# Redesigning a minibinder for NPC2

The target is mammalian NPC intracellular cholesterol transporter 2 (NPC2).

Target sequence: MHKGQSYSVNVTFTSSTQSQSSKAVVHGIVMGVAIPFPIPEPDGCKSGISCPIEKDKTYSYLNKLPVKSEYPSIKLVVEWELKDDNDQRLFCWQIPVQIES

Starting binder, our first template: QFFFDLSKLSRKELKKILIKLRKMFGKEFEKFVNLLEEFKERIKKKGGGLDKEDKEIIKILKKEMKRAWKGFLKISEIIEELEEEEEEEEEEEN

Here is the predicted structure of the unmutated complex.
């Protein structure tokens, strides 16, 4: 992943539960340590999902991961979680990446 | 004395200082990531696994890594707030 670019994120999932809301939480896992990785729009309901979320329905989560120019050049695993009203995972997506210039 | 200096700075001057400080935290984060990696490789080469002192050193390195990243993020938030204020002033003046 190159600094100064935003990368498209598209995750298709089927919900196991009904939920009025959805919230994305993103971490970088570096040498086994989870560090927060802020994203501009954490509301999943503003990220391609029509809330309320219905049980057994399939949704597409659409967002962008900004790789800011000020970020250090490191290897990490990006952990992208979407959580329901009860703070339970709707999905957990993990991908190893290298941040580079 | 340091507090006094900061209270007299313009938004633009404060932003410049904060950008340098953010870069310092980013480099510090990279340093601790690299130290942790190097330390784990040394333990792996010597064999015998992790003793109690090794575990304590790893704990300290992870703590410093998290601390550097927390500082990086906190400074980044302040810079973003200053940039929003600058945009608001430009809109009002134009």
């Amino acid at each position: 992943m190159h600094k100064g670019q935003s990368y498209s994120v598209n995750v298709t999932f089927t919900s196991s539960t009904q939920s009025q809301s959805s919230k994305a939480v993103v971490h970088g896992i570096v040498m086994g340590v989870a560090i927060p990785f802020p994203i501009p729009e954490p509301d999943g309901c503003k990220s391609g999902i029509s809330c309320p979320i219905e049980k057994d329905k399939t949704y597409s989560y659409l967002n962008k991961l900004p790789v800011k120019s000020e970020y250090p050049s490191i290897k990490l695993v990006v952990e992208w979680e979407l959580k329901d009203d009860n703070d339970q995972r709707l999905f957990c997506w993990q991908i190893p990446v290298q941040i580079e210039s | 004395q340091f507090f006094f200096d900061l209270s007299k700075l313009s938004r633009k001057e404060l932003k410049k200082i904060l950008i340098k400080l953010r870069k310092m935290f980013g480099k510090e984060f990279e340093k601790f990531v690299n130290l942790l990696e190097e330390f784990k490789e040394r333990i792996k080469k010597k064999g015998g696994g992790l003793d109690k002192e090794d575990k304590e050193i790893i704990k300290i390195l992870k703590k410093e890594m998290k601390r550097a990243w927390k500082g990086f993020l906190k400074i980044s938030e302040i810079i973003e707030e200053l940039e929003e204020e600058e945009e608001e002033e430009e809109e009002e003046e134009n």

Every structure and binding effect described here is predicted by computer rather than measured.

1. Does predicted binding survive K40D+A68N intact? Yes, and it improves. Binder position 40, on helix 1, only grazes target M31 as either lysine or aspartate, and position 68, on helix 2, has no lasting target contact before or after. The contacts don't explain the gain. This mutant becomes the template.

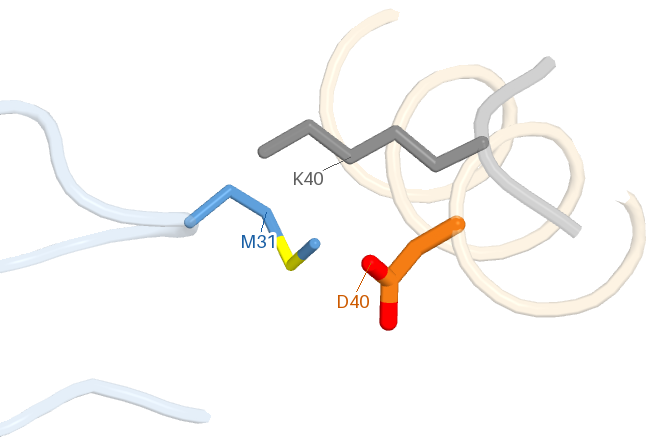
K40D beside target M31, with the old side chain in gray, the new one in orange and the target in blue. Dashes in these pictures mark polar contacts in a single prediction; the text goes by what most predictions agree on, which may be fewer bonds.

2. Would V33D+L36F+F72Q be a gain or a loss for binding? A large predicted loss, so the template stays. In the template, binder V33 rests on target V30, binder L36 on target M31, and binder F72 on target E70 and Y71. The mutant cannot be placed reliably on the target. Pressing a charged aspartate against a greasy valine is a plausible cost, though any of the three substitutions could contribute.

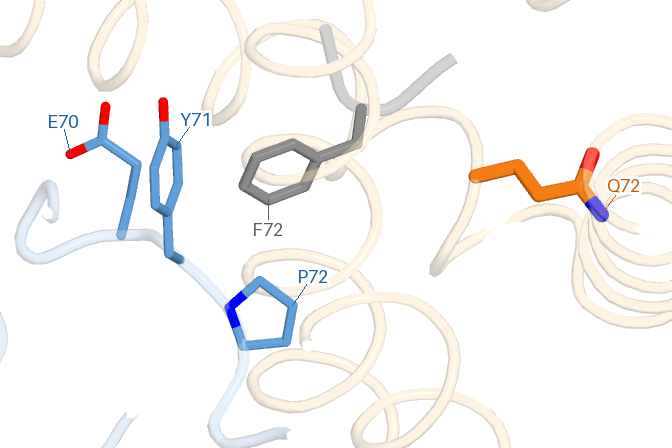
F72Q laid onto the template's pose, with target E70, Y71 and P72.

3. Does F29A+M65F+F72K impair binding? Yes, predicted binding is badly impaired, and we discard the mutant. Binder F29 normally reaches from helix 1 into a hydrophobic cluster of target V30, I35, P72 and I74, while binder M65 covers target V30 and V33. Alanine probably leaves a hollow there, and F72K removes a second interface ring, but the mutant has no trustworthy pose to check this against.

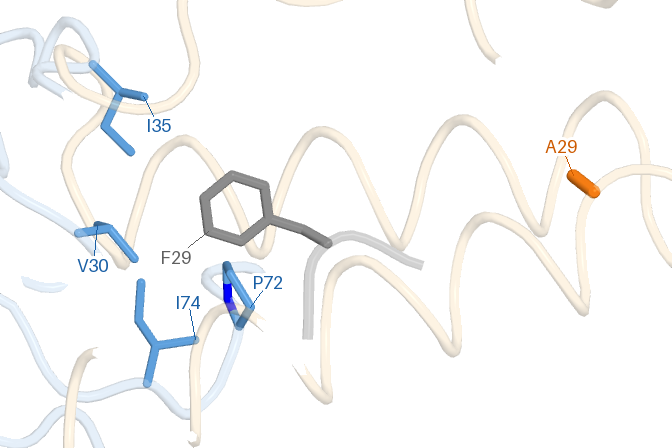
F29A superimposed on the template's pose, among target V30, I35, P72 and I74.

4. Does S7K+E30L cost us anything? No, predicted binding holds about level, and the template is unchanged. Binder position 7 is in a loop that doesn't engage the target. At binder position 30, leucine keeps the contact with target P72 and trades glutamate's hydrogen bond to the target S73 backbone for packing against target I74, perhaps an even exchange. Meanwhile, binder W69 picks up target Y71 and binder F29 lets go of target V30.

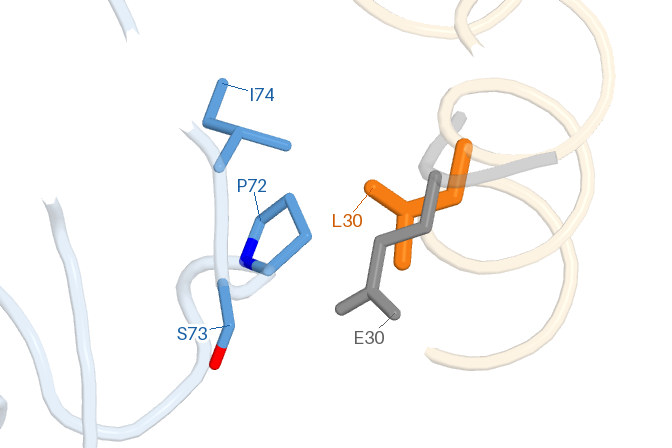
E30L with target P72, S73 and I74.

5. F29Y+K66R: keep or toss? Toss, as predicted binding is far worse. Arginine at binder position 66 lies against target V33, just as lysine does. Binder Y29 keeps target I35, P72 and I74 but loses V30. Its hydroxyl may be unwelcome in such an oily spot, since the same contact disappears harmlessly in mutant 4.

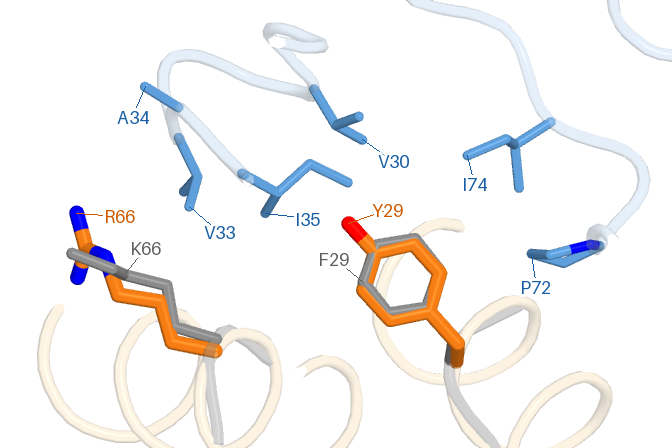
F29Y+K66R with target V30, V33, A34, I35, P72 and I74.

6. Does G26Y+E37F raise, lower or preserve binding? It lowers predicted binding sharply, and we drop it. On helix 1, binder G26 only brushes target P72, whereas tyrosine lies across target E70, Y71 and P72 and hydrogen-bonds to the backbone of the first two. Phenylalanine at binder position 37 keeps target M31 and adds I74. However, binder R22 loses its salt bridge to target E70, and binder F29 slips off target V30. The new bulk may displace interactions worth more than those it adds.

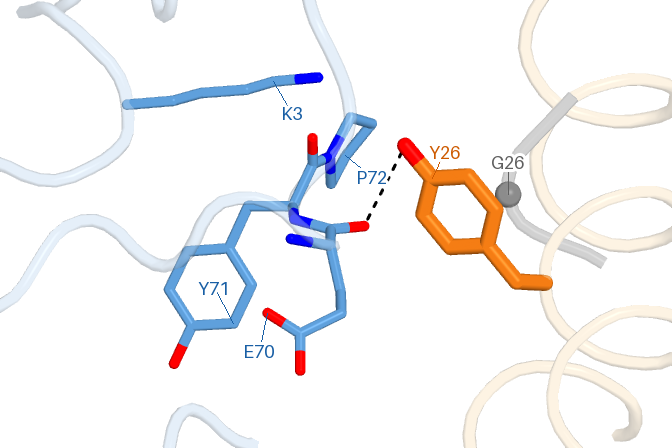
G26Y with target K3, E70, Y71 and P72.

7. Does binding come through K16R+L21M+I43V intact? Yes, it is predicted to be about the same. These are conservative substitutions on helix 1, and none of the old or new side chains makes steady contact with the target, which probably explains the indifference. We stay with the template.

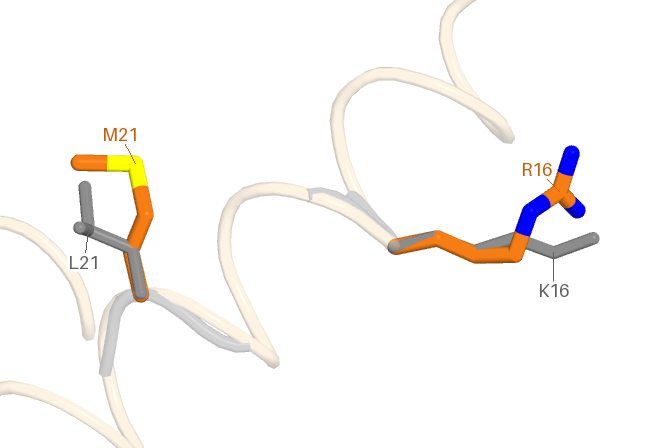
K16R+L21M, with no target residue near enough to draw.

8. Would E37V+W69V be a gain or a loss? A heavy loss in predicted binding, so neither is kept. Binder E37 leans on target M31, while binder W69, on helix 2, spreads over target I35, P36 and P72 and hydrogen-bonds to the P36 backbone. Valine has neither tryptophan's broad ring nor its side-chain hydrogen-bond donor. That makes W69V the likelier culprit, although the mutant's placement is too uncertain to read new contacts.

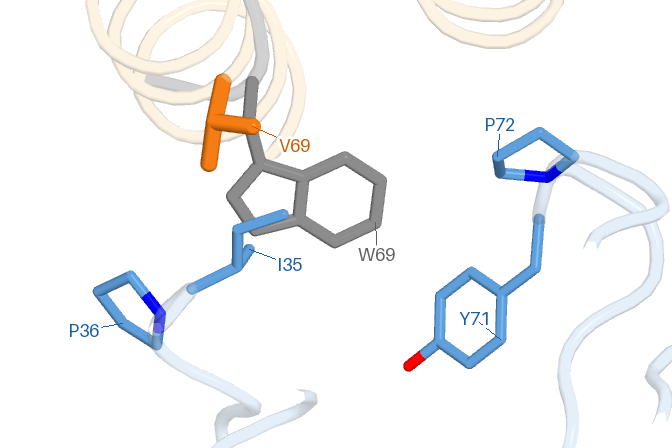
W69V with target I35, P36, Y71 and P72.

9. Does R22K+V33P+L36F impair binding? Yes, severely in the prediction, and the template stands. The original binder residues line helix 1, meeting target E70, V30 and M31 respectively, and no dependable complex emerges once they are replaced. Proline cannot donate the backbone hydrogen bond a helix needs, so it may distort this whole face. L36F, also present in mutant 2, remains a suspect too.

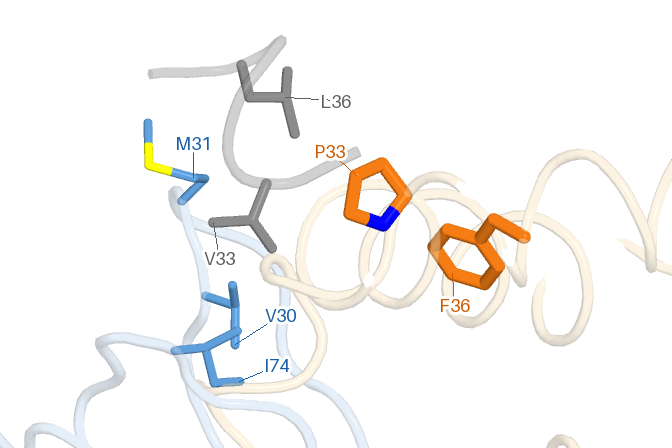
V33P+L36F laid onto the template's pose, with target V30, M31 and I74.

10. Does R22Y+L73I cost us any binding? Yes, a great deal is predicted to be lost, and we pass on it. Binder Y22 still touches target E70 but has no positive charge for a salt bridge. Binder I73 holds target P38 but gives up leucine's contact with P36. Binder F29 also parts from target V30, I35 and I74, suggesting that these substitutions unsettle the hydrophobic center from a distance.

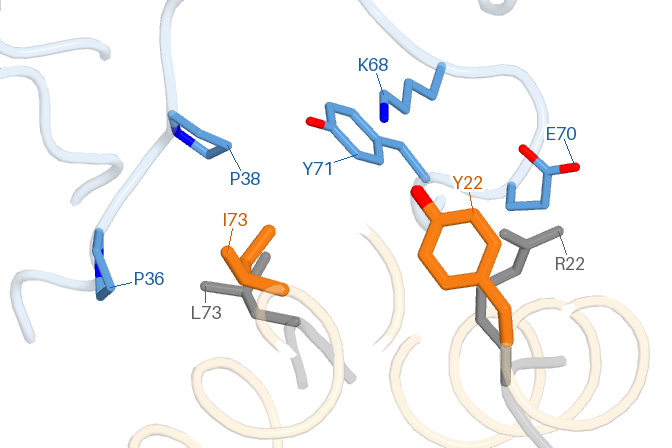
R22Y+L73I with target P36, P38, K68, E70 and Y71.

11. V33W+E37V+D40A: keep or toss, binding-wise? Toss, because computed binding worsens greatly. Tryptophan at binder position 33 reaches beyond valine's partner, target V30, to I74 and K75. Binder V37 only skims target M31, which glutamate sits against, and binder position 40 remains marginal. Binder F29 again loses target V30. The large ring may wedge helix 1 out of position while the shorter side chain leaves target M31 less covered.

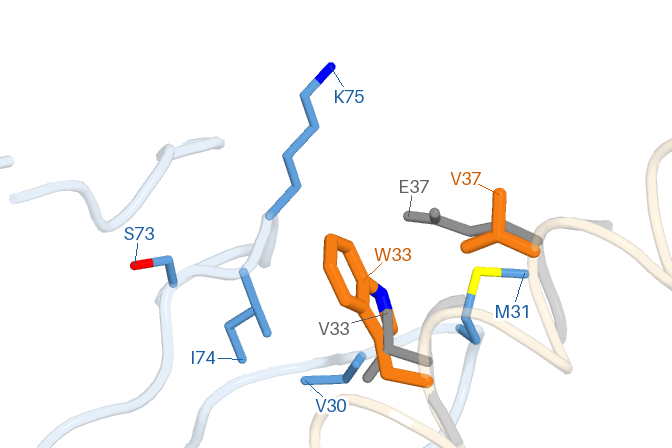
V33W+E37V with target V30, M31, S73, I74 and K75.

12. Does F29L+K66N+F72I raise, lower or preserve binding? It lowers modelled binding steeply, so the template remains. Binder L29 retains only target P72 from phenylalanine's cluster. Binder N66 leaves target V33 and hardly reaches I35, and binder I72 keeps target E70 but loses Y71. A new hydrogen bond from binder S76 to target E70 apparently cannot compensate. Being hydrophobic may not be enough at binder positions 29 and 72 without the reach of a ring.

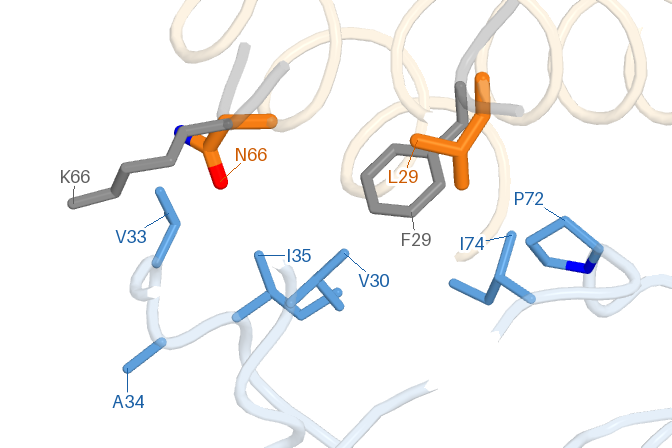
F29L+K66N with target V30, V33, A34, I35, P72 and I74.

13. Does binding survive Q1S+L6V+K66L? Yes, and it is predicted to improve, making this the new template. Binder positions 1 and 6 are loop residues with no stable target contact in either form. On helix 2, binder K66 lies against target V33, whereas leucine settles on target I35, and binder W69 adds target Y71. Pairing leucine with a hydrophobic strand is the likeliest source of the gain, though K66L is not tested alone.

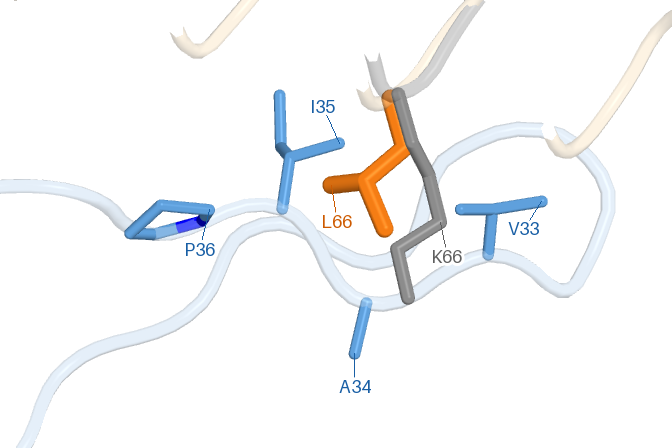
K66L with target V33, A34, I35 and P36.

14. Would W69F+F72H be a gain or a loss? A major predicted loss, and we set it aside. Binder W69 and F72 together cover target I35, P36, E70, Y71 and P72, while the mutant finds no convincing docking position. Both replacements are aromatic, but phenylalanine cannot make tryptophan's hydrogen bond to the target P36 backbone, and histidine is smaller and more polar than phenylalanine. At least one of these sites seems to need more than just any ring.

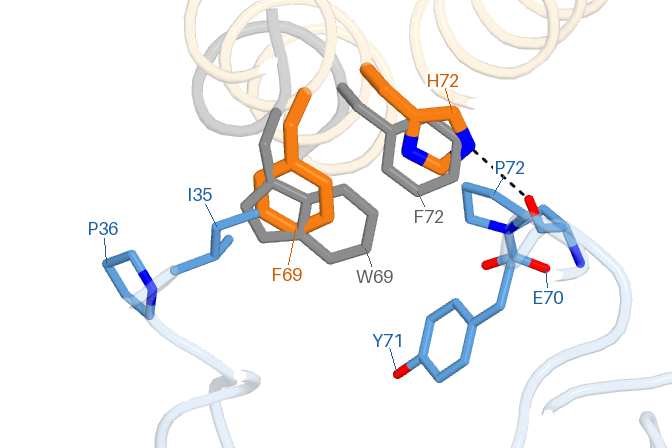
W69F+F72H with target I35, P36, E70, Y71 and P72.

15. Does R22Q+L66V impair binding? Yes, predicted binding weakens, though less drastically than in mutant 14, and the template stays. Binder Q22 remains against target E70 but forfeits the salt bridge. Binder V66 only grazes target V33 and I35, where leucine rests firmly on I35. Lost charge pairing, shorter reach or both could be responsible.

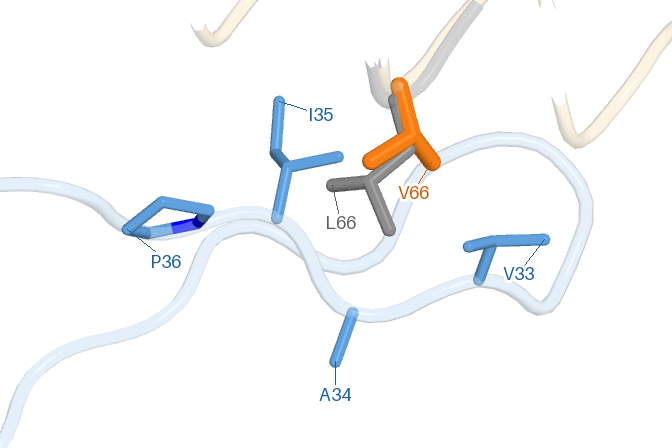
L66V with target V33, A34, I35 and P36.

16. Does G26A+E30L+M65I cost us anything? No, it gains predicted binding and becomes the template. Binder A26, like glycine, only brushes target P72. Binder L30 again swaps the hydrogen bond to target S73 for contact with I74, and binder I65 keeps target V33 while losing methionine's contact with V30. Binder V33 now meets target I74, and binder D40 closes onto target M31. Since E30L brings no net gain in mutant 4, the benefit may depend on its companions or the newer template. Alanine, for instance, may steady helix 1 better than flexible glycine.

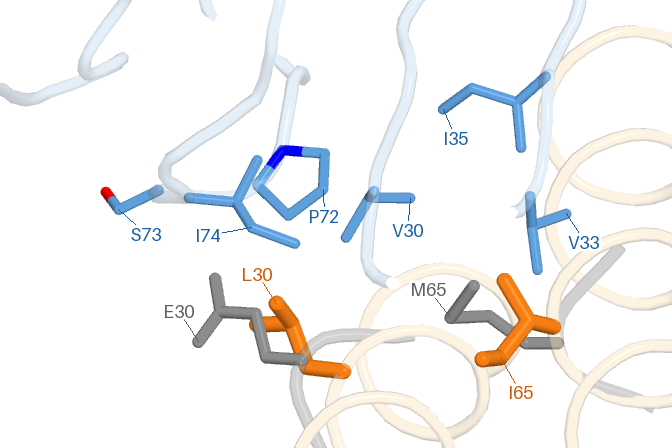
E30L+M65I with target V30, V33, I35, P72, S73 and I74.

17. K31M+I57T+K70L: keep or toss? Either, since predicted binding is essentially unaffected, and we retain the template. Binder positions 31, on helix 1, and 57, on helix 2, have no consistent target partner before or after. Leucine at binder position 70 reaches target P36, which lysine does not, but the added contact brings no evident net benefit.

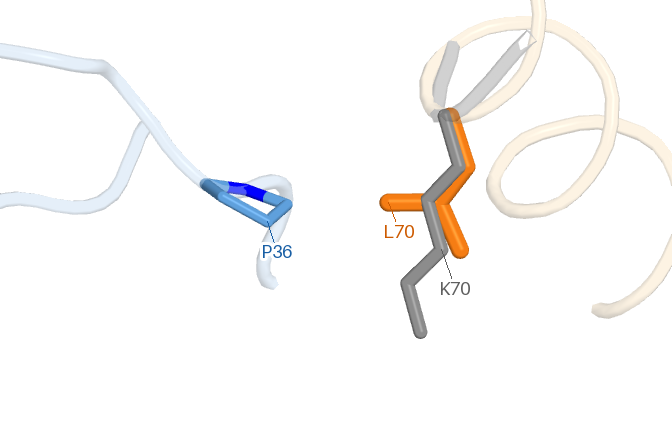
K70L beside target P36.

The best design overall is mutant 16, which carries Q1S+L6V+G26A+E30L+K40D+M65I+K66L+A68N. It is predicted to bind far better than the starting binder, and its interface is modelled with confidence.

Final sequence: SFFFDVSKLSRKELKKILIKLRKMFAKEFLKFVNLLEEFDERIKKKGGGLDKEDKEIIKILKKEILRNWKGFLKISEIIEELEEEEEEEEEEEN

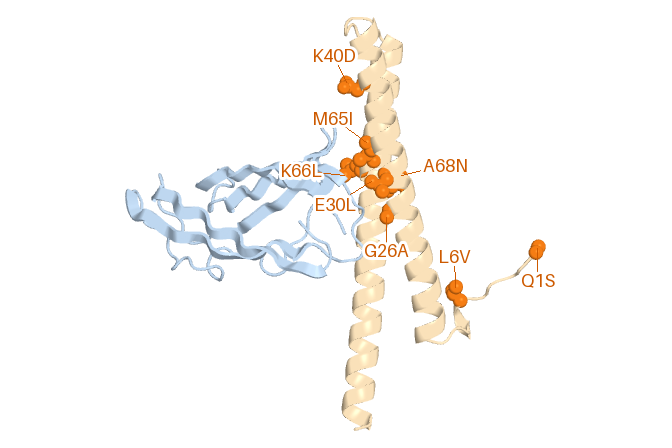
The whole final complex, with the target in pale blue, the binder in pale orange and the side chains that differ from the start as orange spheres.

So what does NPC2 want from a binder? The predictions favor two helices that lay a closely fitted hydrophobic face over target V30, V33, I35, P36, P72 and I74. Three binder rings appear to carry it: F29 in the hydrophobic cluster, W69 with its hydrogen bond to the target P36 backbone, and F72 against target E70 and Y71. Every mutant that alters one of them fares far worse, although always alongside other substitutions.

Around those rings, the predictions favor medium-sized aliphatic side chains on the binder (L30, V33, L36, I65, L66 and L73) and a small residue at position 26. Binder E37 and D40 help cover target M31, and complementary charges pair binder R22 with target E70 and binder E80 with target K68. The predictions argue against shrinking the rings or making them more polar, removing the charge at binder position 22, putting aspartate, proline or tryptophan at position 33, and crowding helix 1 with extra aromatics, even when they add contacts.